The surface covered by this antibody Fv was mostly helical. At its centre, a short stretch of the target carried glutamates beside an arginine, with further polar and nonpolar side chains on neighbouring helices and loops. The target was a putative addiction module antidote protein from Bradyrhizobium.

Target sequence: MTKADRPVTPAQLANHLNSAFASAEPHVISQAIGKALGEFNISEMARETGLARQSIYRAFQTQTQLPNFTTVLTVLTAMGLQFKVTPKRRPSKKSNPASGLA

Starting Fv: VH: EVQLVESGGGLVKPGGSLRLSCAASGFTISDGFMHWVRQTPEKRLEWVATITARMGKTYFPDSVKGRFTISRDNAKNSLYLQMNSLRAEDTAVYYCARTGFGGGFASGSGMDVWGQGTTVTVSS VL: DIVMTQTPLSLSVTPGQPASISCKSSQRLGGPGFPSDLNWYLQKPGQSPQLLIYYASRRASGVPDRFSGSGSGTDFTLKISRVEAEDVGVYYCMQEEQHPITFGGGTKVEIK

This is the structural model for those sequences.
Amino acid sequence: MTKADRPVTPAQLANHLNSAFASAEPHVISQAIGKALGEFNISEMARETGLARQSIYRAFQTQTQLPNFTTVLTVLTAMGLQFKVTPKRRPSKKSNPASGLA
Amino acid sequence: EVQLVESGGGLVKPGGSLRLSCAASGFTISDGFMHWVRQTPEKRLEWVATITARMGKTYFPDSVKGRFTISRDNAKNSLYLQMNSLRAEDTAVYYCARTGFGGGFASGSGMDVWGQGTTVTVSS
Amino acid sequence: DIVMTQTPLSLSVTPGQPASISCKSSQRLGGPGFPSDLNWYLQKPGQSPQLLIYYASRRASGVPDRFSGSGSGTDFTLKISRVEAEDVGVYYCMQEEQHPITFGGGTKVEIK
């Protein structure tokens, strides 16, 4: 196989989507999920999630309306991804306060 | 090195039961959709069952729904087809097959890995 | 159910000559924003099926470039630009867009 034939890895999907999530902009996030869906067969994604194929298409490909959170969570889970919430780092104004809070 | 190997075929009387196994190697079985497809003596191919990659949803055509069950054991990297209430029309070569579903495999359409098949004969 | 109809039922081809196989679906496959979920398989004598083409036109890994797929809607074609002896077998189309998954009846290709 040539390197051009290799599918996108789960780590690459996660990096792409995490960049979009960092924007905190819902339309940027929805569009990024739509691009990530290009790595998947939509009919199979519909079967995996139990969502209608048209609902996945409209939520992420053509929408002026954002999908609900359940739809986002279900599609990302079917992609083999999970959410993890981490705090943002704060600019330090005192000695290392984050290290003492564990 | 990706491989699927079916086993468990045999001769069974109508109304009987049989369990087919499919051992996967070279890939993780939950990274793809897994299917059973049978080939009749007339050489027609017929889809029999699907289990989805991550959430394990199952699907069947009306001809076997209620009689067949598909399952997998991720620890053994194996797929199973439980066939109950067998009929003469279930006589076929049974293949297991994979469709990739993201996660480092070619995402898309098509059954890109097939086993060698196991023969099921349902006869009085 | 989507019925897949293949023509011809058989082909006898001189080595080195082209071959063409038609597959017609009883309903449209694909649409705005998603490709036709139409696949082609070859089953060589004594072997299990092997994937040649997916999404109507994309070659699977390791498939020689003499195989090409085309078509959209309800009409799909598999072409072999120069048939070789190893291309003998039965060719099947399949749709995976809607359940139940359905196959064409097969086209036998042989060398004359």

Structures and outcomes were computed rather than measured, with each replacement judged by how a model rated the interface. Binder residues carry H: or L: for the heavy or light chain, target residues have no prefix, and numbering is sequential along each chain. Each step was compared with the reference, the best design up to that point.

The first step, H:R54F + H:F101Y, was predicted to weaken binding. In CDR-H2, H:R54 had hydrogen-bonded to E48 through its backbone and rested against A78, M79 and G80. In CDR-H3, H:F101 had lain against F40, E44, M45 and E48. The variant could not be placed reliably, leaving each replacement's part unclear.

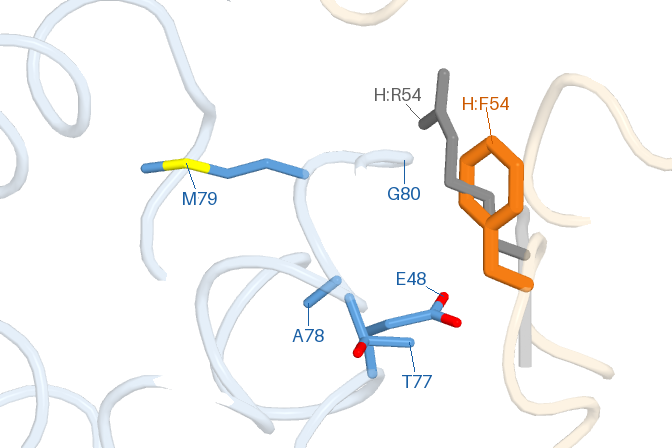
H:R54F is shown near E48 and T77 to G80, with the old side chain gray, the new one orange and target residues blue. Each close-up shows one of several predicted models, with close polar atoms joined by dashes; the discussion ignores those that don't recur across predictions.

H:T99Y + H:A106F, both in CDR-H3, ranked far lower. H:T99 had only grazed E44, and H:A106 had made no lasting target contact. The aromatic rings may have needed more room than the loop offered, though there was no dependable model of the complex to show it.

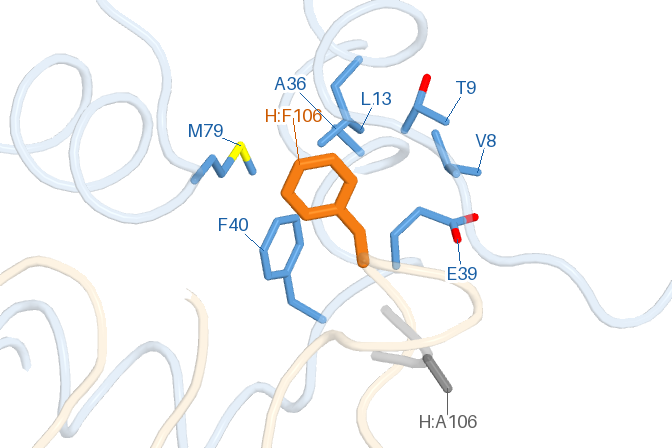
H:A106F is overlaid on the reference pose near L13, E39, F40 and M79.

H:R54L alone gave a large predicted loss. Its binding geometry was uncertain, but leucine retains the backbone groups that bonded to E48. The loss therefore suggested a role for the arginine side chain, perhaps its reach or its charge near A78 to G80.

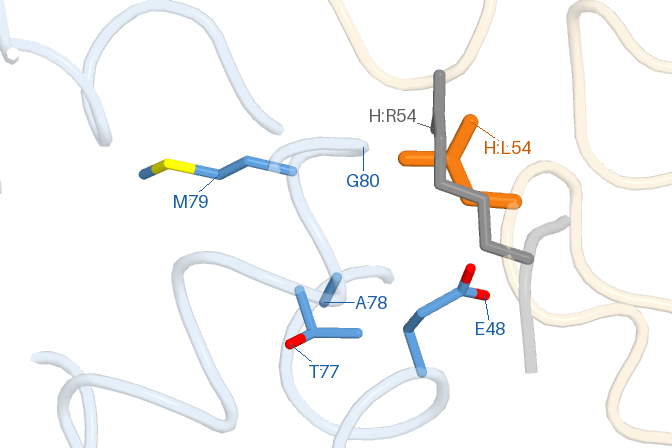
H:R54L appears beside E48, A78, M79 and G80.

The combination H:F33S + H:A53D + H:S107A + L:Y55D was predicted to be strongly deleterious. H:F33 in CDR-H1 had covered E44 and E48, while hydrogen bonds had joined the H:A53 backbone to E48, H:S107 to the E39 backbone, and L:Y55 to N41. Removing aromatic rings and adding acids near a glutamate-rich surface were plausible costs, but the variant had no trustworthy pose and no cause was isolated.

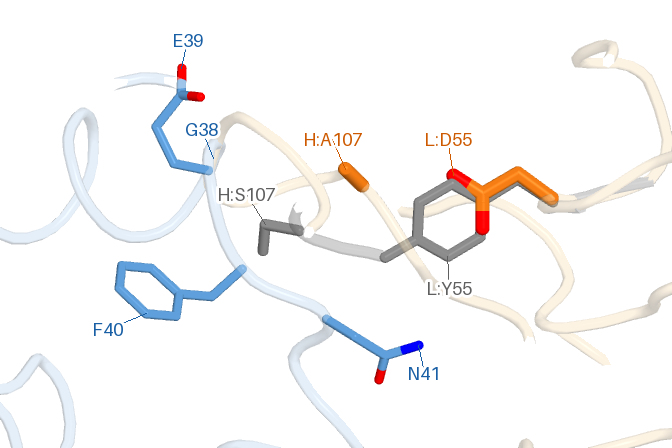
H:S107A and L:Y55D are superimposed on the reference pose near G38 to N41.

H:F105L in CDR-H3 was predicted to be neutral and was not retained. Both side chains merely brushed P7, so the ring apparently contributed little that leucine could not.

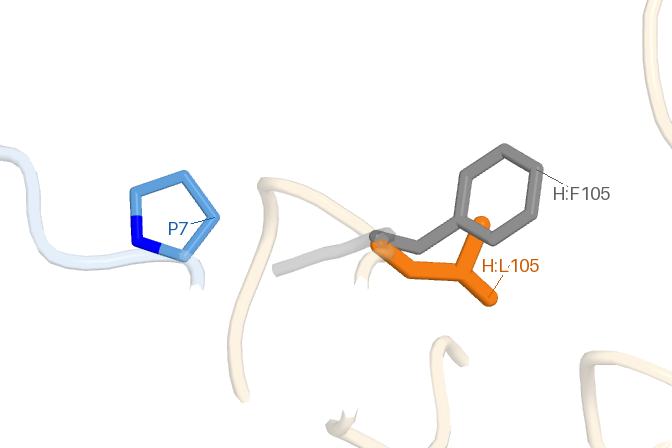
H:F105L is drawn with P7.

At the adjacent position, H:A106L ranked far lower. The alanine had no stable target contact to lose, and the variant could not be positioned with confidence, so contacts did not explain the result. A bulkier side chain may have disturbed the loop.

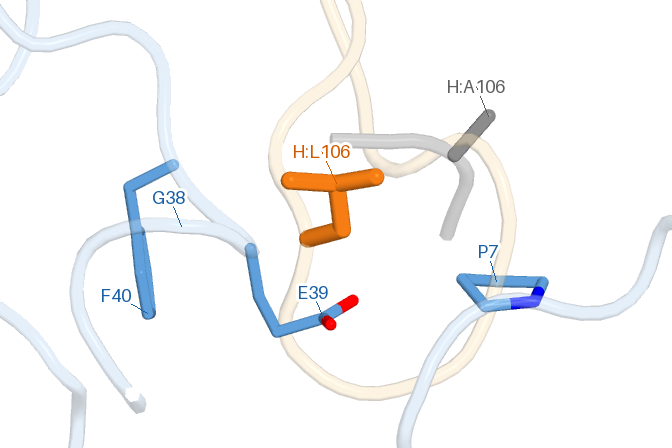
H:A106L is laid onto the reference pose beside P7, G38, E39 and F40.

L:E96N in CDR-L3 was predicted to strengthen binding and became the reference. The glutamate had placed its negative charge close to E44. Asparagine kept the backbone hydrogen bond to R47 and added hydrogen bonds to E44 and R47. A neutral amide can both donate and accept such bonds, and here it probably also relieved repulsion.

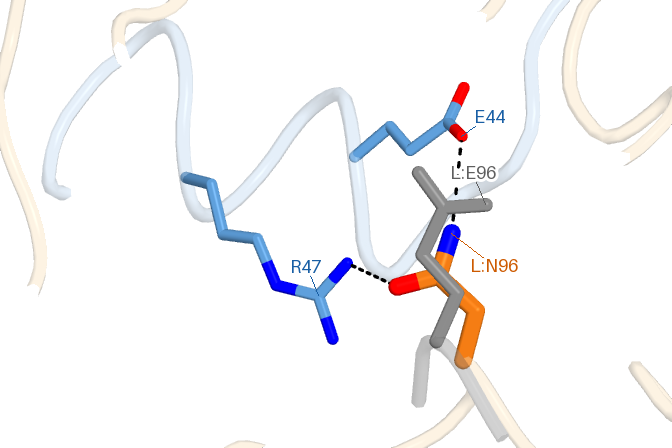
L:E96N is shown with E44 and R47.

On this background, H:R54L + H:F101V was predicted to bind much more weakly. The leucine kept the backbone bond to E48 but lost arginine's hydrogen bond to the A78 backbone and its contacts with M79 and G80. Valine held none of the contacts made by the phenylalanine ring. The pose shifted, drawing H:T52 off R47 and E48. Because H:R54L had already ranked far lower alone, the cost of the valine remained unknown.

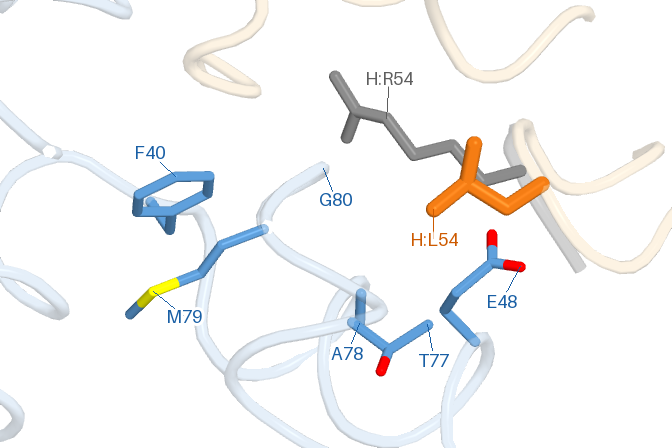
H:R54L is viewed with F40, E48 and T77 to G80.

H:G102S in CDR-H3 brought a predicted loss. Glycine had skimmed E39 and F40, whereas serine lightly met F40, A78 and M79. Although H:F105 gained contact with F40, H:R54 lost its bond to the A78 backbone and H:M55 lost contact with that residue. Even a small side chain here may have unsettled CDR-H2.

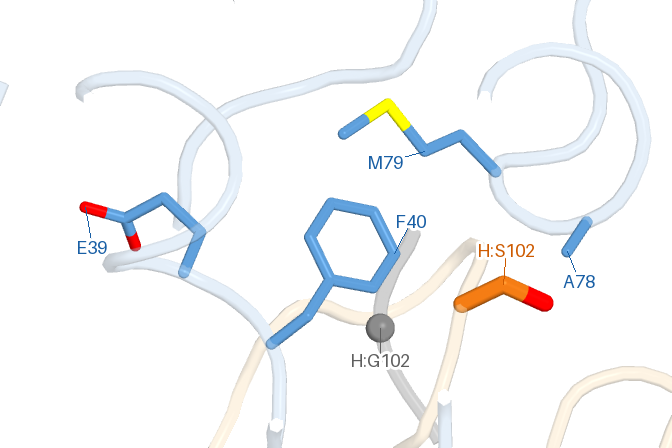
H:G102S appears among E39, F40, A78 and M79.

L:N96K ranked about level with the reference, so asparagine stayed. Lysine formed a salt bridge with E44 and kept the backbone bond to R47, but the amide's bonds disappeared, as did a backbone bond from L:E97 to S43. Removing the negative charge at L:96 thus seemed to matter more than supplying a positive one.

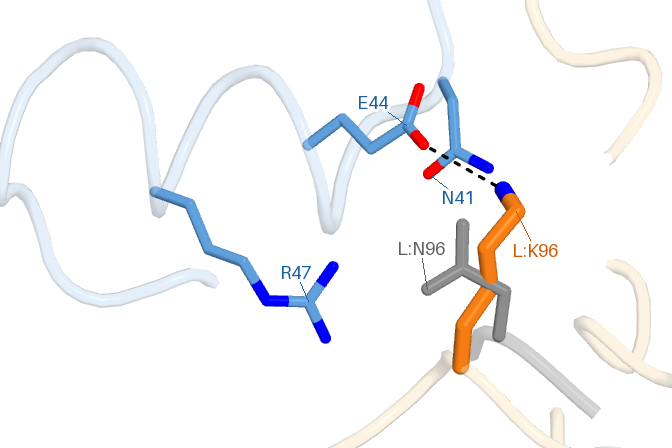
L:N96K is drawn beside N41, E44 and R47.

In CDR-L1, L:D37Q was predicted to be deleterious. The aspartate had hydrogen-bonded to N41 while lying near the similarly charged E44. Glutamine removed that charge, kept the bond and leaned against N41. These contacts did not account for the loss, a reminder that removing an apparent repulsion need not help.

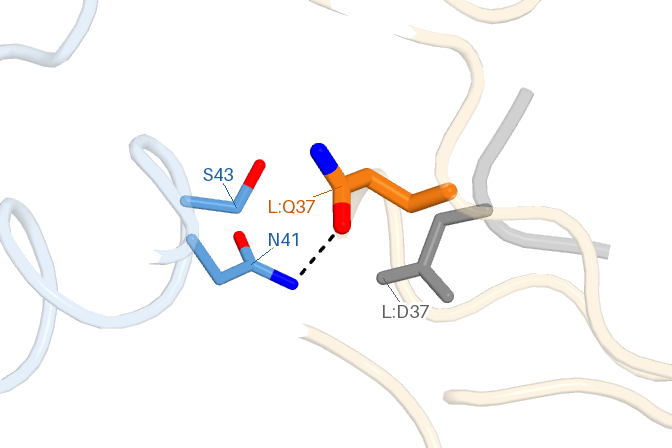
L:D37Q is shown near N41 and S43.

A large predicted loss followed H:T52H + H:A106E. H:T52 in CDR-H2 had nestled against R47 and E48 and hydrogen-bonded to the latter, while H:A106 still lacked a regular partner. Histidine may have fitted poorly, or glutamate may have been too long or too acidic for its site. No reliable pose emerged to distinguish these possibilities.

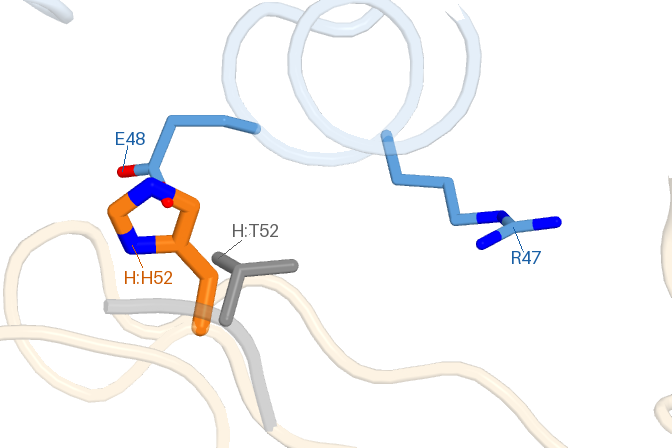
H:T52H is overlaid on the reference pose with R47 and E48.

H:M55L left the ranking essentially unchanged and was set aside. Leucine preserved the backbone bond and packing with E48 but no longer reached T74, T77 or A78. Nearby, H:R54 exchanged its bond to A78 for packing. Methionine's outer contacts appeared dispensable.

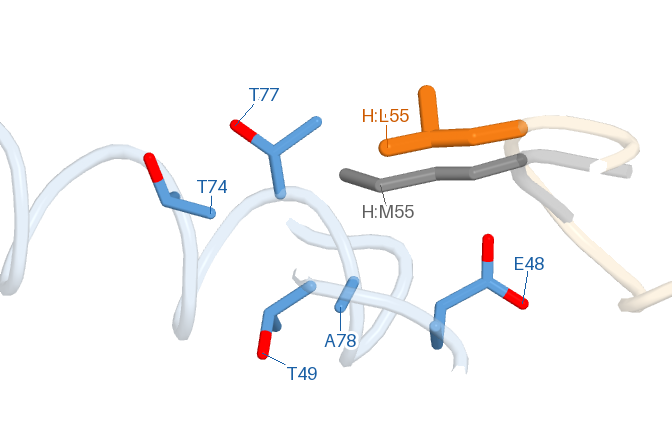
H:M55L appears with E48, T49, T74, T77 and A78.

H:A106P + L:H99D was predicted to be beneficial, and both replacements were carried forward. In CDR-L3, histidine had touched and hydrogen-bonded to R47, whereas aspartate formed a salt bridge with it. L:E97 meanwhile lost its backbone bond to R47. Proline only grazed P7, but its compact ring may have suited CDR-H3 better than the longer side chains tried there. Charge pairing was a plausible source of the gain, although neither replacement was tested alone.

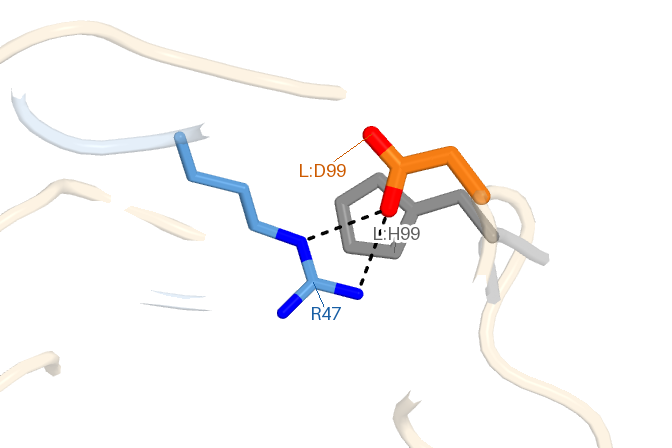
L:H99D is drawn with R47.

The step H:T99S + H:S109H + L:G31D + L:P32Y was predicted to bind more tightly and became the reference. In CDR-H3, H:S99 hydrogen-bonded to E44, which threonine had scarcely reached, and H:H109 settled against F40 and N41, where serine had made no steady contact. In CDR-L1, L:D31 formed a salt bridge with R53 from a previously unengaged position. L:Y32 lay against Q54 and Y57, replacing proline's backbone bond to Y57. Elsewhere, L:D37 and L:N96 gained bonds to S43, while L:Y55 lost its bond to N41. Broader coverage probably helped, but the credit belonged to the set.

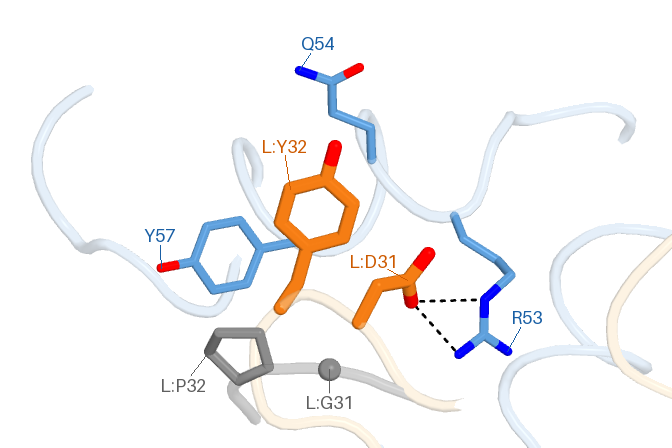
L:P32Y and L:G31D are shown near R53, Q54 and Y57, with the old binder laid onto the new pose.

H:F33Y + H:F105P + L:E97A + L:I101T ranked far lower. H:Y33 added a hydrogen bond to E48 but left R47, and H:P105 met L13 and F40 instead of P10. L:A97 gave up the salt bridge with R53, L:T101 traded packing against R47 for a hydrogen bond, and L:N96 lost its backbone bond to R47. The new contacts apparently could not repay the disruption around these arginines, though no single replacement could be blamed.

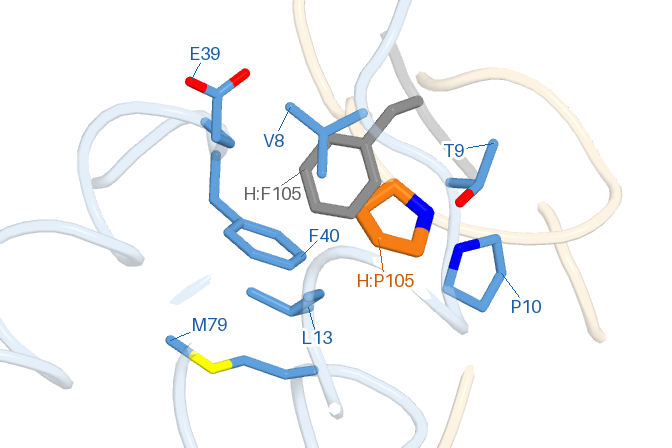
H:F105P is viewed among P10, L13, F40 and M79.

The best design overall combined H:T99S + H:A106P + H:S109H + L:G31D + L:P32Y + L:E96N + L:H99D. It ranked far higher than the start, and its interface was predicted with moderate confidence.

Final Fv: VH: EVQLVESGGGLVKPGGSLRLSCAASGFTISDGFMHWVRQTPEKRLEWVATITARMGKTYFPDSVKGRFTISRDNAKNSLYLQMNSLRAEDTAVYYCARSGFGGGFPSGHGMDVWGQGTTVTVSS VL: DIVMTQTPLSLSVTPGQPASISCKSSQRLGDYGFPSDLNWYLQKPGQSPQLLIYYASRRASGVPDRFSGSGSGTDFTLKISRVEAEDVGVYYCMQNEQDPITFGGGTKVEIK

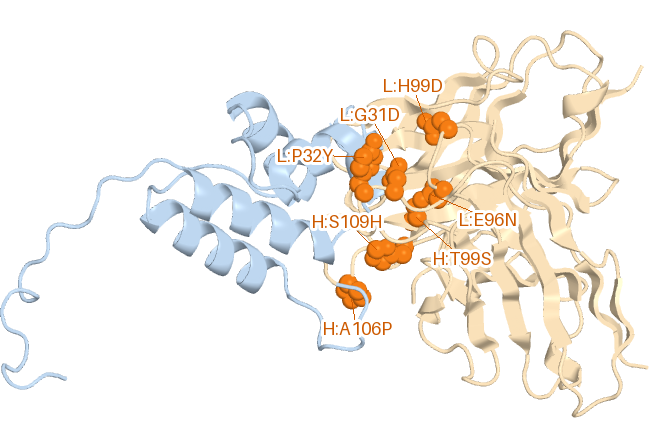
The whole final complex is shown with the target pale blue, the binder pale orange and side chains differing from the start as orange spheres.

The predictions favored a binder that surrounded E44, R47 and E48. Backbone groups of H:53 to H:55 bonded to E48, supported by threonine at H:52 and arginine at H:54, while H:55 accepted methionine or leucine. At L:96, an amide or lysine suited the neighbourhood of E44 better than glutamate. With evidence only from combined replacements, the predictions also favored acids facing the target's arginines (L:D99 for R47, L:D31 and L:E97 for R53), nonpolar packing on R47 from H:F33 and L:I101, a small hydroxyl at H:99, and rings at H:109 and L:32. They disfavored leucine at H:54, serine at H:102, glutamine at L:37 and long or bulky side chains at H:106, even though some of these positions made little contact with the target.